The target was an AbrB/MazE/SpoVT family DNA-binding domain-containing protein from the Bacteroidota/Chlorobiota group.

Target sequence: MATRKRKGMWIKNSSTKPVAIEMATRKVSLSPGQKLLISAEEVRDTTLRANLQVRAISIVRPSSDEEEEALQRYLAGDGPEVAAPEEDVPDPEEL

Starting minibinder sequence: GLSEREREERLREAEEFYRLLVEIFGLREQSSLVRSAREGGPEDADFAARNLYYLALYFADPDDEESWSPERRRKLERLRAAIRRYERRKAQ

Folding the sequences together gives this model.
Amino acid sequence: MATRKRKGMWIKNSSTKPVAIEMATRKVSLSPGQKLLISAEEVRDTTLRANLQVRAISIVRPSSDEEEEALQRYLAGDGPEVAAPEEDVPDPEEL
Amino acid sequence: GLSEREREERLREAEEFYRLLVEIFGLREQSSLVRSAREGGPEDADFAARNLYYLALYFADPDDEESWSPERRRKLERLRAAIRRYERRKAQ
């Protein structure tokens, strides 16, 4: 039986102070305004949703399939951390 | 900013998403988000509507829908309709 995976989410620390979130999978810390990609499993995490409930974080958007794959590689120790789409990123880079 | 009419619209969106997420998936912990939206200003209502929309979007594509009762599927279709309405408003 193949289970369809829901997508993860980009979240943001929407407060003015550092936010620490101890999810079942990992502990993370976010500076104010910092974004982080969380997995589909982590969206279900009750500690994560408690931080949304008190408005410490907000959801930016769902992940793409490519971002989810990259996150899974990172969590398995087999790839770099997924780069955030920062609000203050310099002008688009030409490649 | 948002006007009071816009605040009321955002609050209605948030309340609808919350109600359906509870009815379909039992997600009651976000009740405080809706309460803060009711007690706050336009930005609080917008925050609630936006974040509940993303939670609704996450849950609206379940991997076991074919096993659901017709009643639960009808509620899911109402959630999907609410998602489409929110997206139409945002695109304006």

All structures were predicted, and each effect described rests on a computed score for the interface, not on a measurement.

The first design carried S32R in helix 2 of the binder, where the serine had formed a hydrogen bond with target Gln53. The mutation was predicted to be beneficial and was carried forward. Arg32 packed against Gln53 instead, which suggested that the surface offered by a longer side chain was worth more here than the serine's hydrogen bond.

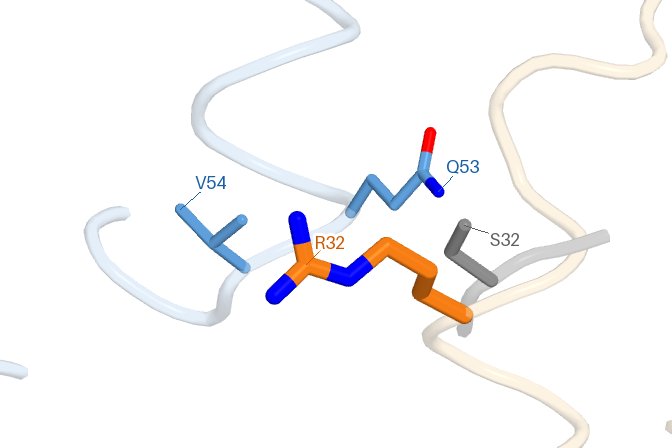
S32R beside target Gln53 and Val54, with the old side chain in gray, the new one in orange and target residues in blue. Only one of the repeated predictions is pictured each time, with dashes for its possible hydrogen bonds; some don't hold up in repeat predictions, and the text doesn't count them.

R32Y, D44P and Y58W were then introduced together. Binder Arg32 had rested on target Gln53; in helix 3, Asp44 had formed a salt bridge with target Arg55, and Tyr58 had lain against target Arg6, Met9, Ala40, Val43 and Arg44. This design was a poorer predicted binder and was dropped. The binder shifted, Tyr32 met Arg55, Pro44 made no lasting contact, and Trp58 reached target Ile11, Leu48 and Leu52, among others. The bulkier ring, the lost charge or a proline in a helix could each have been responsible.

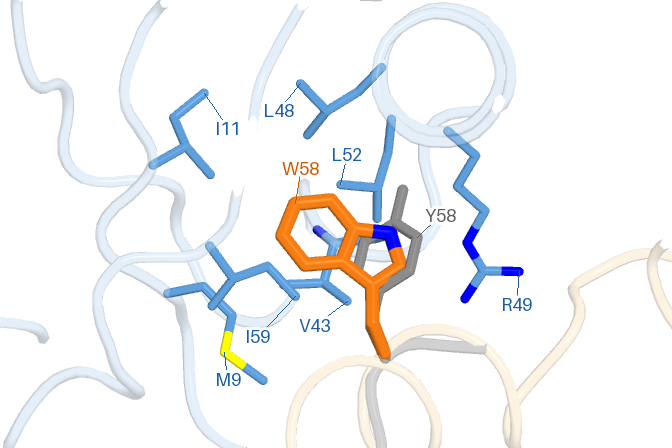
Y58W, with the old binder laid onto the new pose, among target Met9, Ile11, Val43, Leu48, Arg49, Leu52 and Ile59.

Y54D replaced a helix 3 tyrosine that had packed against target Ile59, Arg61 and Pro62. Predicted binding was greatly reduced relative to the best design so far, and the binder could no longer be placed with confidence. A short, charged aspartate was probably unable to cover this target strand as an aromatic ring did.

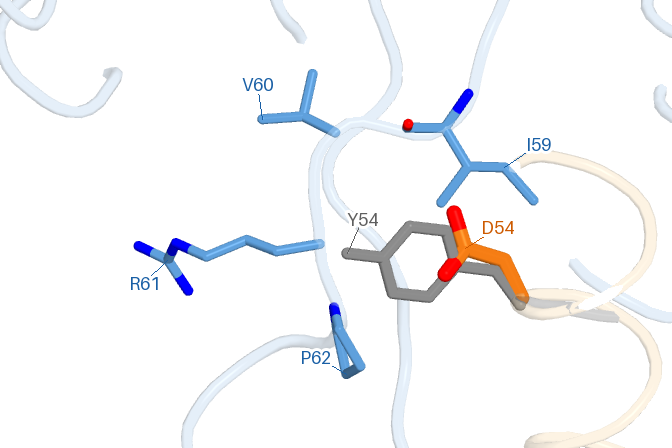
Y54D, laid onto the earlier design's pose, near target Ile59, Val60, Arg61 and Pro62.

The next design combined L33H, Y58D and F59E. Binder Leu33, in helix 2, had leaned on target Arg55, Tyr58 had filled the site around target Met9 and Val43, and Phe59 had made a backbone hydrogen bond to target Arg6. The combination was predicted to be strongly deleterious. Both new acids formed salt bridges with target Arg49, but Asp58 packed only against Val43, and His33 merely grazed the target. Charge pairing apparently did not repay the lost packing.

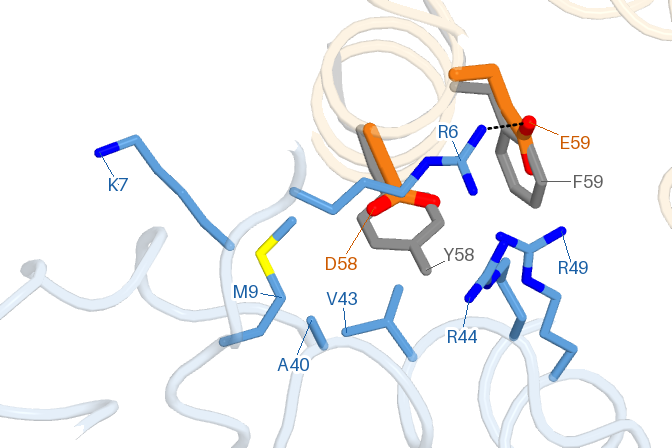
Y58D and F59E with target Arg6, Lys7, Met9, Ala40, Val43, Arg44 and Arg49.

L55I, Y58F and D61Y altered helix 3 and the loop after it. Binder Leu55 had contacted target Leu52 and Ile59, Tyr58 had hydrogen-bonded to the backbone of target Ala40 in addition to its packing, and Asp61 had lain against target Arg4. The design was far inferior by the score. No reliable binding mode emerged, so the contacts could not show which mutation was at fault.

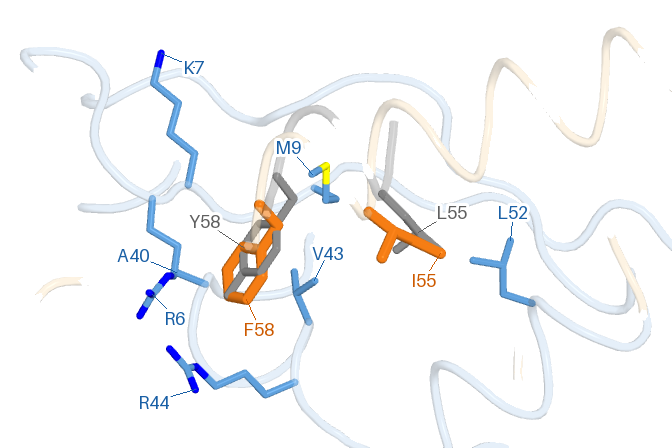
Y58F and L55I with target Arg6, Lys7, Met9, Ala40, Val43, Arg44 and Leu52.

L55V, made alone, shortened the binder side chain that sat on target Leu52 and Ile59. It was predicted to impair binding severely, leaving the position of the binder uncertain. Valine is also hydrophobic, but it branches nearer the backbone and is less suited to a helix, so the site probably depended on the reach and shape of leucine.

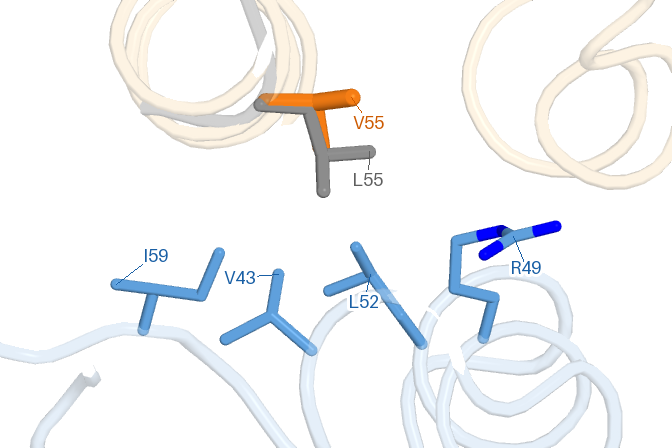
L55V, laid onto the earlier design's pose, near target Val43, Arg49, Leu52 and Ile59.

In the binder loop before helix 2, Q30A removed an amide that had hydrogen-bonded to the backbone of target Arg49 and packed against target Gln53. The result was a much poorer predicted binder, for which no dependable complex was obtained. The glutamine may have anchored this loop in a way that a methyl group could not.

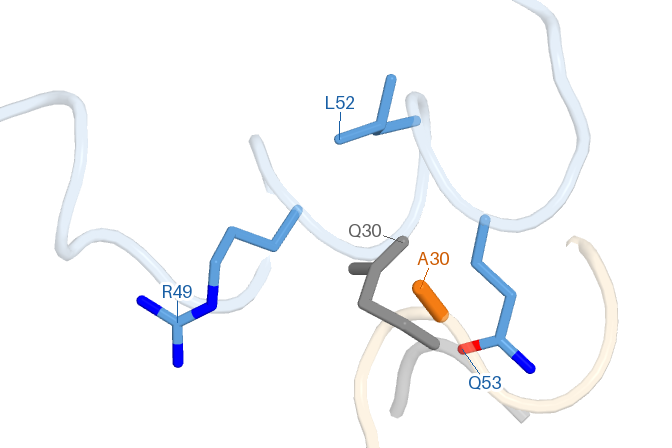
Q30A, laid onto the earlier design's pose, near target Arg49, Leu52 and Gln53.

E29N changed the adjacent binder residue, which had made a salt bridge with target Arg49 and a backbone hydrogen bond to target Gln53. Predicted binding was essentially unchanged, and the glutamate was retained. Asn29 only brushed target Thr46, Arg49 and Gln53, implying that these interactions, as glutamate made them, brought little net gain.

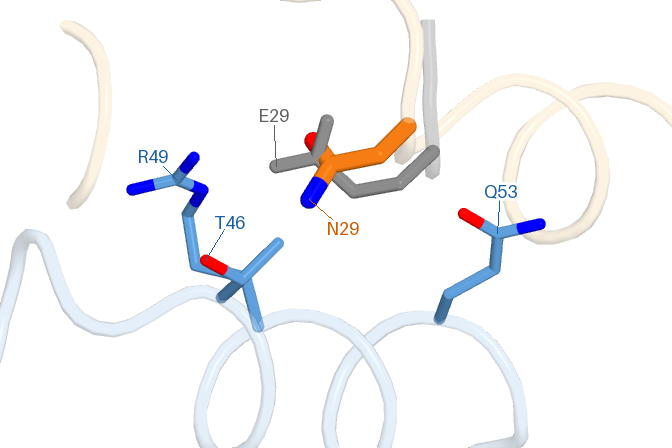
E29N with target Thr46, Arg49 and Gln53.

R50K exchanged one basic residue for another in helix 3, where the arginine had hydrogen-bonded to the backbone of target Ile59 and Val60. The mutation was predicted to be neutral and was not adopted. Lys50 scarcely reached either residue, so the arginine's bonds appeared dispensable.

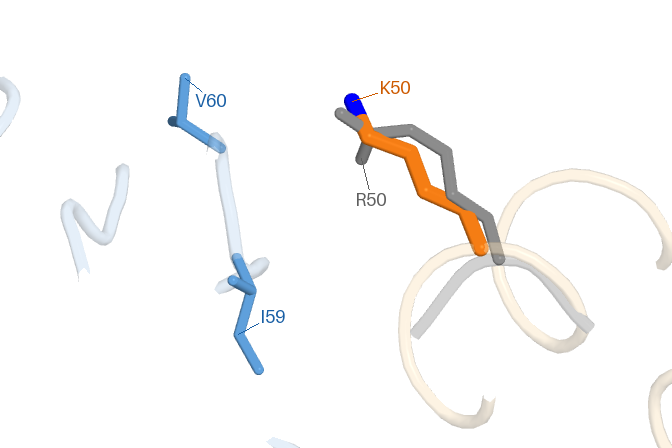
R50K beside target Ile59 and Val60.

Another design brought together R32H, F59Y and D61V. Binder Arg32 had packed against target Gln53, Phe59 had made its backbone hydrogen bond to target Arg6, and Asp61 had touched target Arg4. Predicted binding was greatly improved, and this became the best design so far. His32 stayed on Gln53, Tyr59 added a hydrogen bond to target Arg49, and Val61 lay along target Arg4, Lys5 and Arg6. The added hydroxyl and wider packing against this basic loop were both plausible causes, although no mutation was tested separately.

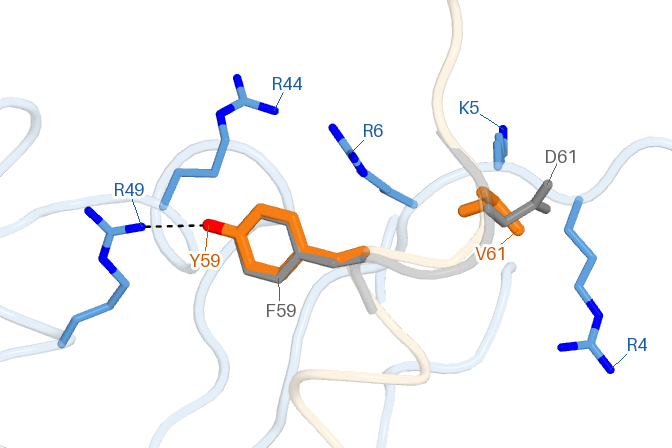
D61V and F59Y with target Arg4, Lys5, Arg6, Arg44 and Arg49.

On that background, F47S removed a helix 3 ring that had rested against target Arg55 and Ser58. It was predicted to be highly deleterious. Ser47 held no stable contact, the binder moved, and its Glu29 and Gln30 lost their bonds to target Arg49. The ring therefore seemed to help set the orientation of the whole binder.

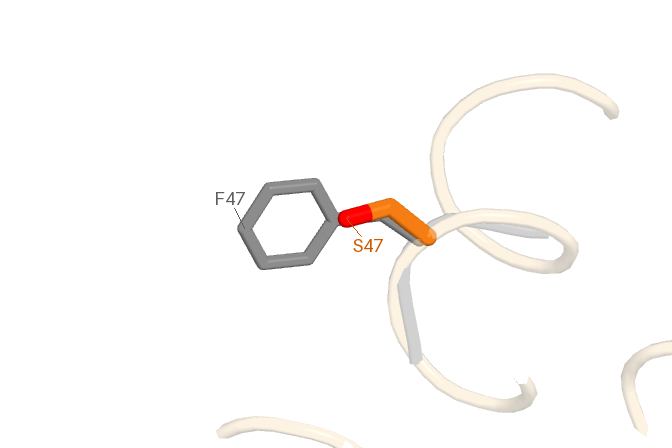
F47S, with the old binder laid onto the new pose and no target residue near enough to be drawn.

F25D, F47L and Y58F were made in a single design. Binder Phe25, in helix 1, had hardly touched target Arg6, Phe47 had covered target Arg55 and Ser58, and Tyr58 had hydrogen-bonded to target Arg44 and the Ala40 backbone. By the score, the design was much inferior to the best design so far. Leu47 kept the same partners and Phe58 still occupied its site, but both bonds of the tyrosine hydroxyl were gone. Their loss may have contributed, as may the smaller residue at position 47 or the new charge in helix 1.

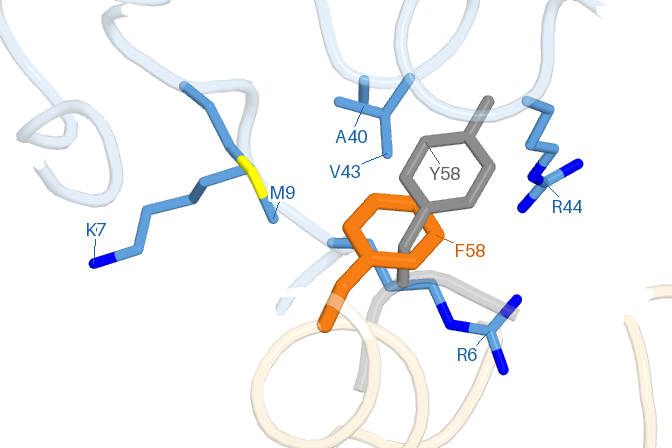
Y58F among target Arg6, Lys7, Met9, Ala40, Val43 and Arg44.

E29D took one methylene from the binder's loop glutamate, which had been paired with target Arg49 and backbone-bonded to target Gln53. The mutation was predicted to improve binding and was kept. Asp29 preserved both interactions, while binder His32 gained a backbone hydrogen bond to Gln53 and binder Arg50 bonded to the backbone of target Val60. Since the similarly sized asparagine had been neutral, the benefit may have required both a short side chain and a negative charge.

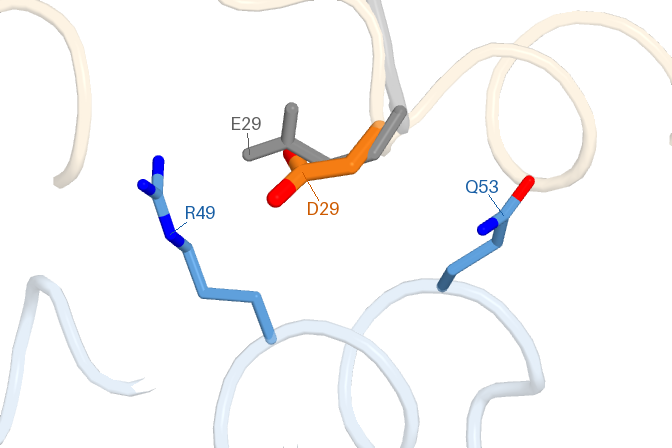
E29D beside target Arg49 and Gln53.

L27F enlarged a residue of the same binder loop that had made only glancing contact with target Arg49. Predicted binding was about the same, and leucine was retained. Phe27 remained just as peripheral, so the larger ring presumably found nothing more to cover. Binder Arg50 lost its bond to target Val60 without evident cost.

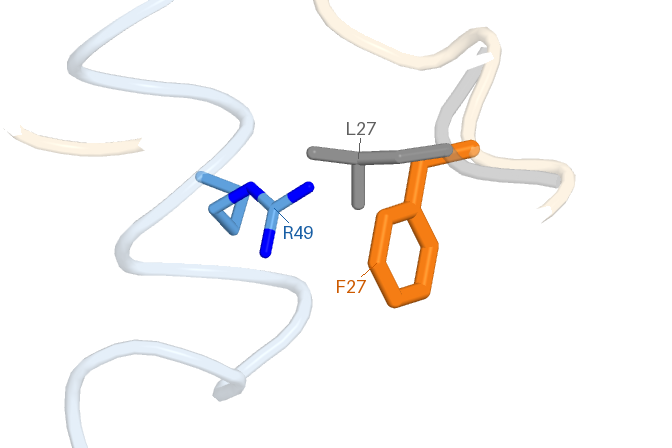
L27F near target Arg49.

L27I was next combined with F47D and L55V. Binder Leu27 had lain at the margin near target Arg49, Phe47 had packed against target Ser14, Arg55 and Ser58, and Leu55 against target Leu52 and Ile59. This was a far poorer predicted binder. It adopted a different pose, with Asp47 lacking any steady contact and Val55 only skimming Ile59. The result agreed with the earlier single mutations at positions 47 and 55, and probably reflected the weakening of two hydrophobic anchors.

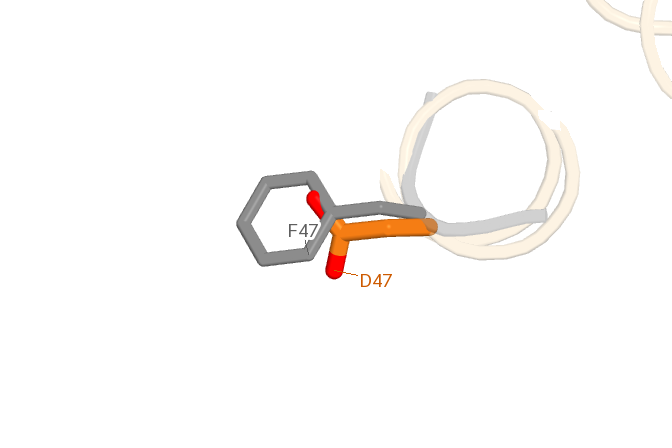
F47D, with the old binder laid onto the new pose and no target residue within drawing range.

Q30F, N51Q and Y58F changed three hydrogen-bonding residues of the binder. Gln30 had bonded to the target backbone at Arg49 and Gln53, Asn51 at Ile59, and Tyr58 at Ala40, the tyrosine also bonding to target Arg44. The set was predicted to impair binding greatly. Gln51 kept its backbone bond but left target Leu52, and both phenylalanines packed without the side-chain hydrogen bonds of their predecessors. Nonpolar contact alone seemed insufficient, though the loss could not be assigned to one mutation.

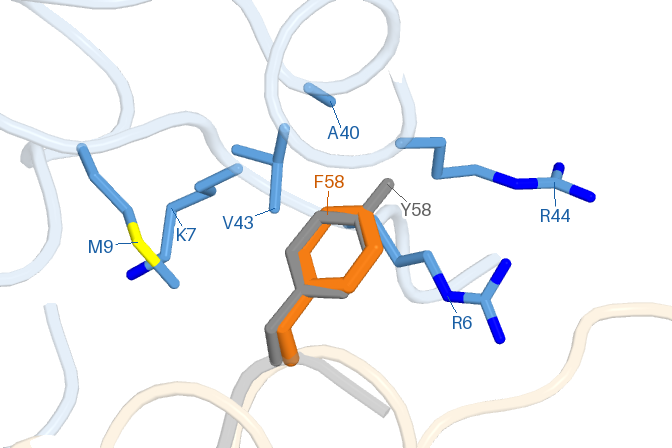
Y58F in this design, with target Arg6, Lys7, Met9, Ala40, Val43 and Arg44.

F47L was then examined alone, replacing the binder ring that lay against target Ser14, Arg55 and Ser58. Predicted binding was reduced, and phenylalanine was retained. Leu47 packed only against Arg55. The penalty was smaller than that seen earlier with serine, suggesting that an aliphatic side chain supplied part of the surface provided by the ring.

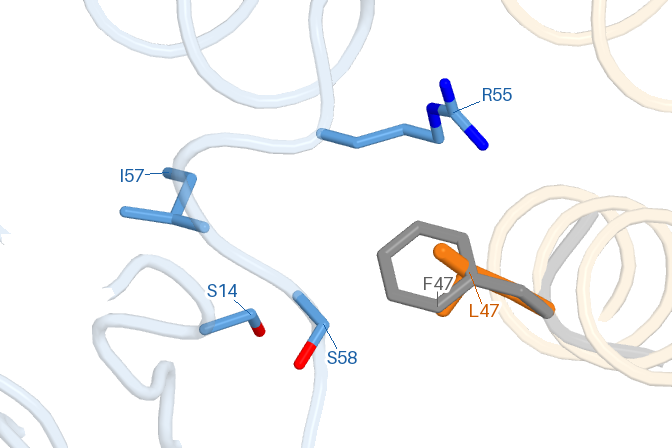
F47L with target Ser14, Arg55, Ile57 and Ser58.

A further design contained L33K, L55V and Y59Q. Binder Leu33 had contacted target Arg55, Leu55 had sat on target Leu52 and Ile59, and Tyr59 had packed against target Arg6 and hydrogen-bonded to target Arg49. The mutations were predicted to be very deleterious, and the modelled complex was unreliable. L55V had been enough to cause such a loss before, so nothing firm could be inferred about the other two.

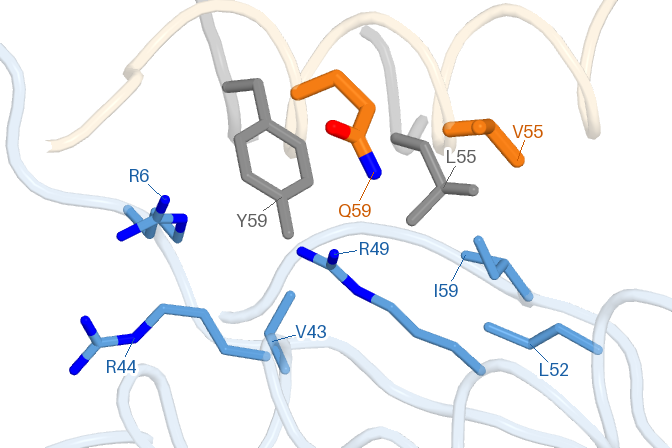
Y59Q and L55V with target Arg6, Val43, Arg44, Arg49, Leu52 and Ile59.

Y54F removed the hydroxyl from the binder tyrosine that lay along target Ile59 to Pro62 and hydrogen-bonded to the Val60 backbone. The mutation was predicted to be neutral and was not carried forward. Phe54 lost the bond but kept all the packing. Taken with Y54D, this indicated that the ring mattered more than its hydroxyl.

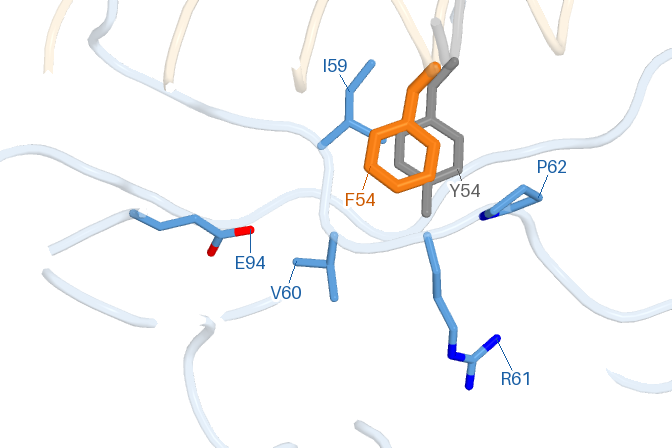
Y54F with target Ile59, Val60, Arg61, Pro62 and Glu94.

The best design overall was the one obtained with E29D. It differed from the start by E29D, S32H, F59Y and D61V, had a confidently modelled interface, and was a far better predicted binder.

Final sequence: GLSEREREERLREAEEFYRLLVEIFGLRDQSHLVRSAREGGPEDADFAARNLYYLALYYAVPDDEESWSPERRRKLERLRAAIRRYERRKAQ

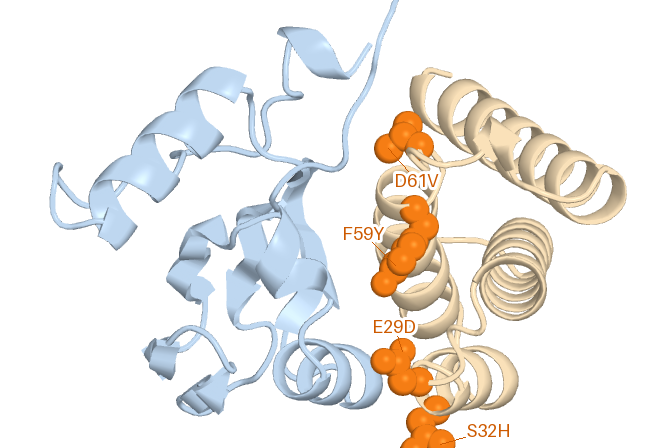
The whole final complex, with the target in pale blue, the binder in pale orange and side chains that differ from the start as orange spheres.

The predictions favored an interface carried mainly by binder helix 3. They called for phenylalanine at position 47 against target Arg55 and Ser58, an aromatic ring at 54 over the target strand from Ile59 to Pro62, and leucine at 55 against target Leu52 and Ile59. Tyrosine was preferred at 58, where it combined broad packing with hydrogen bonds to target Ala40 and Arg44, although it was only ever replaced alongside other mutations. In the loop before helix 2, the predictions favored glutamine at 30 to bond to the target backbone and aspartate at 29 to pair with target Arg49. Binder His32, Tyr59 and Val61 were favored as a group, whereas positions 27 and 50 tolerated the single substitutions tried.

The predictions argued against shrinking the side chains at binder positions 30, 47 and 55, and against exchanging the interface's aromatic rings for acids. Although the target surface was rich in arginine, the better predicted binders kept their hydrophobic packing and placed polar contacts around it.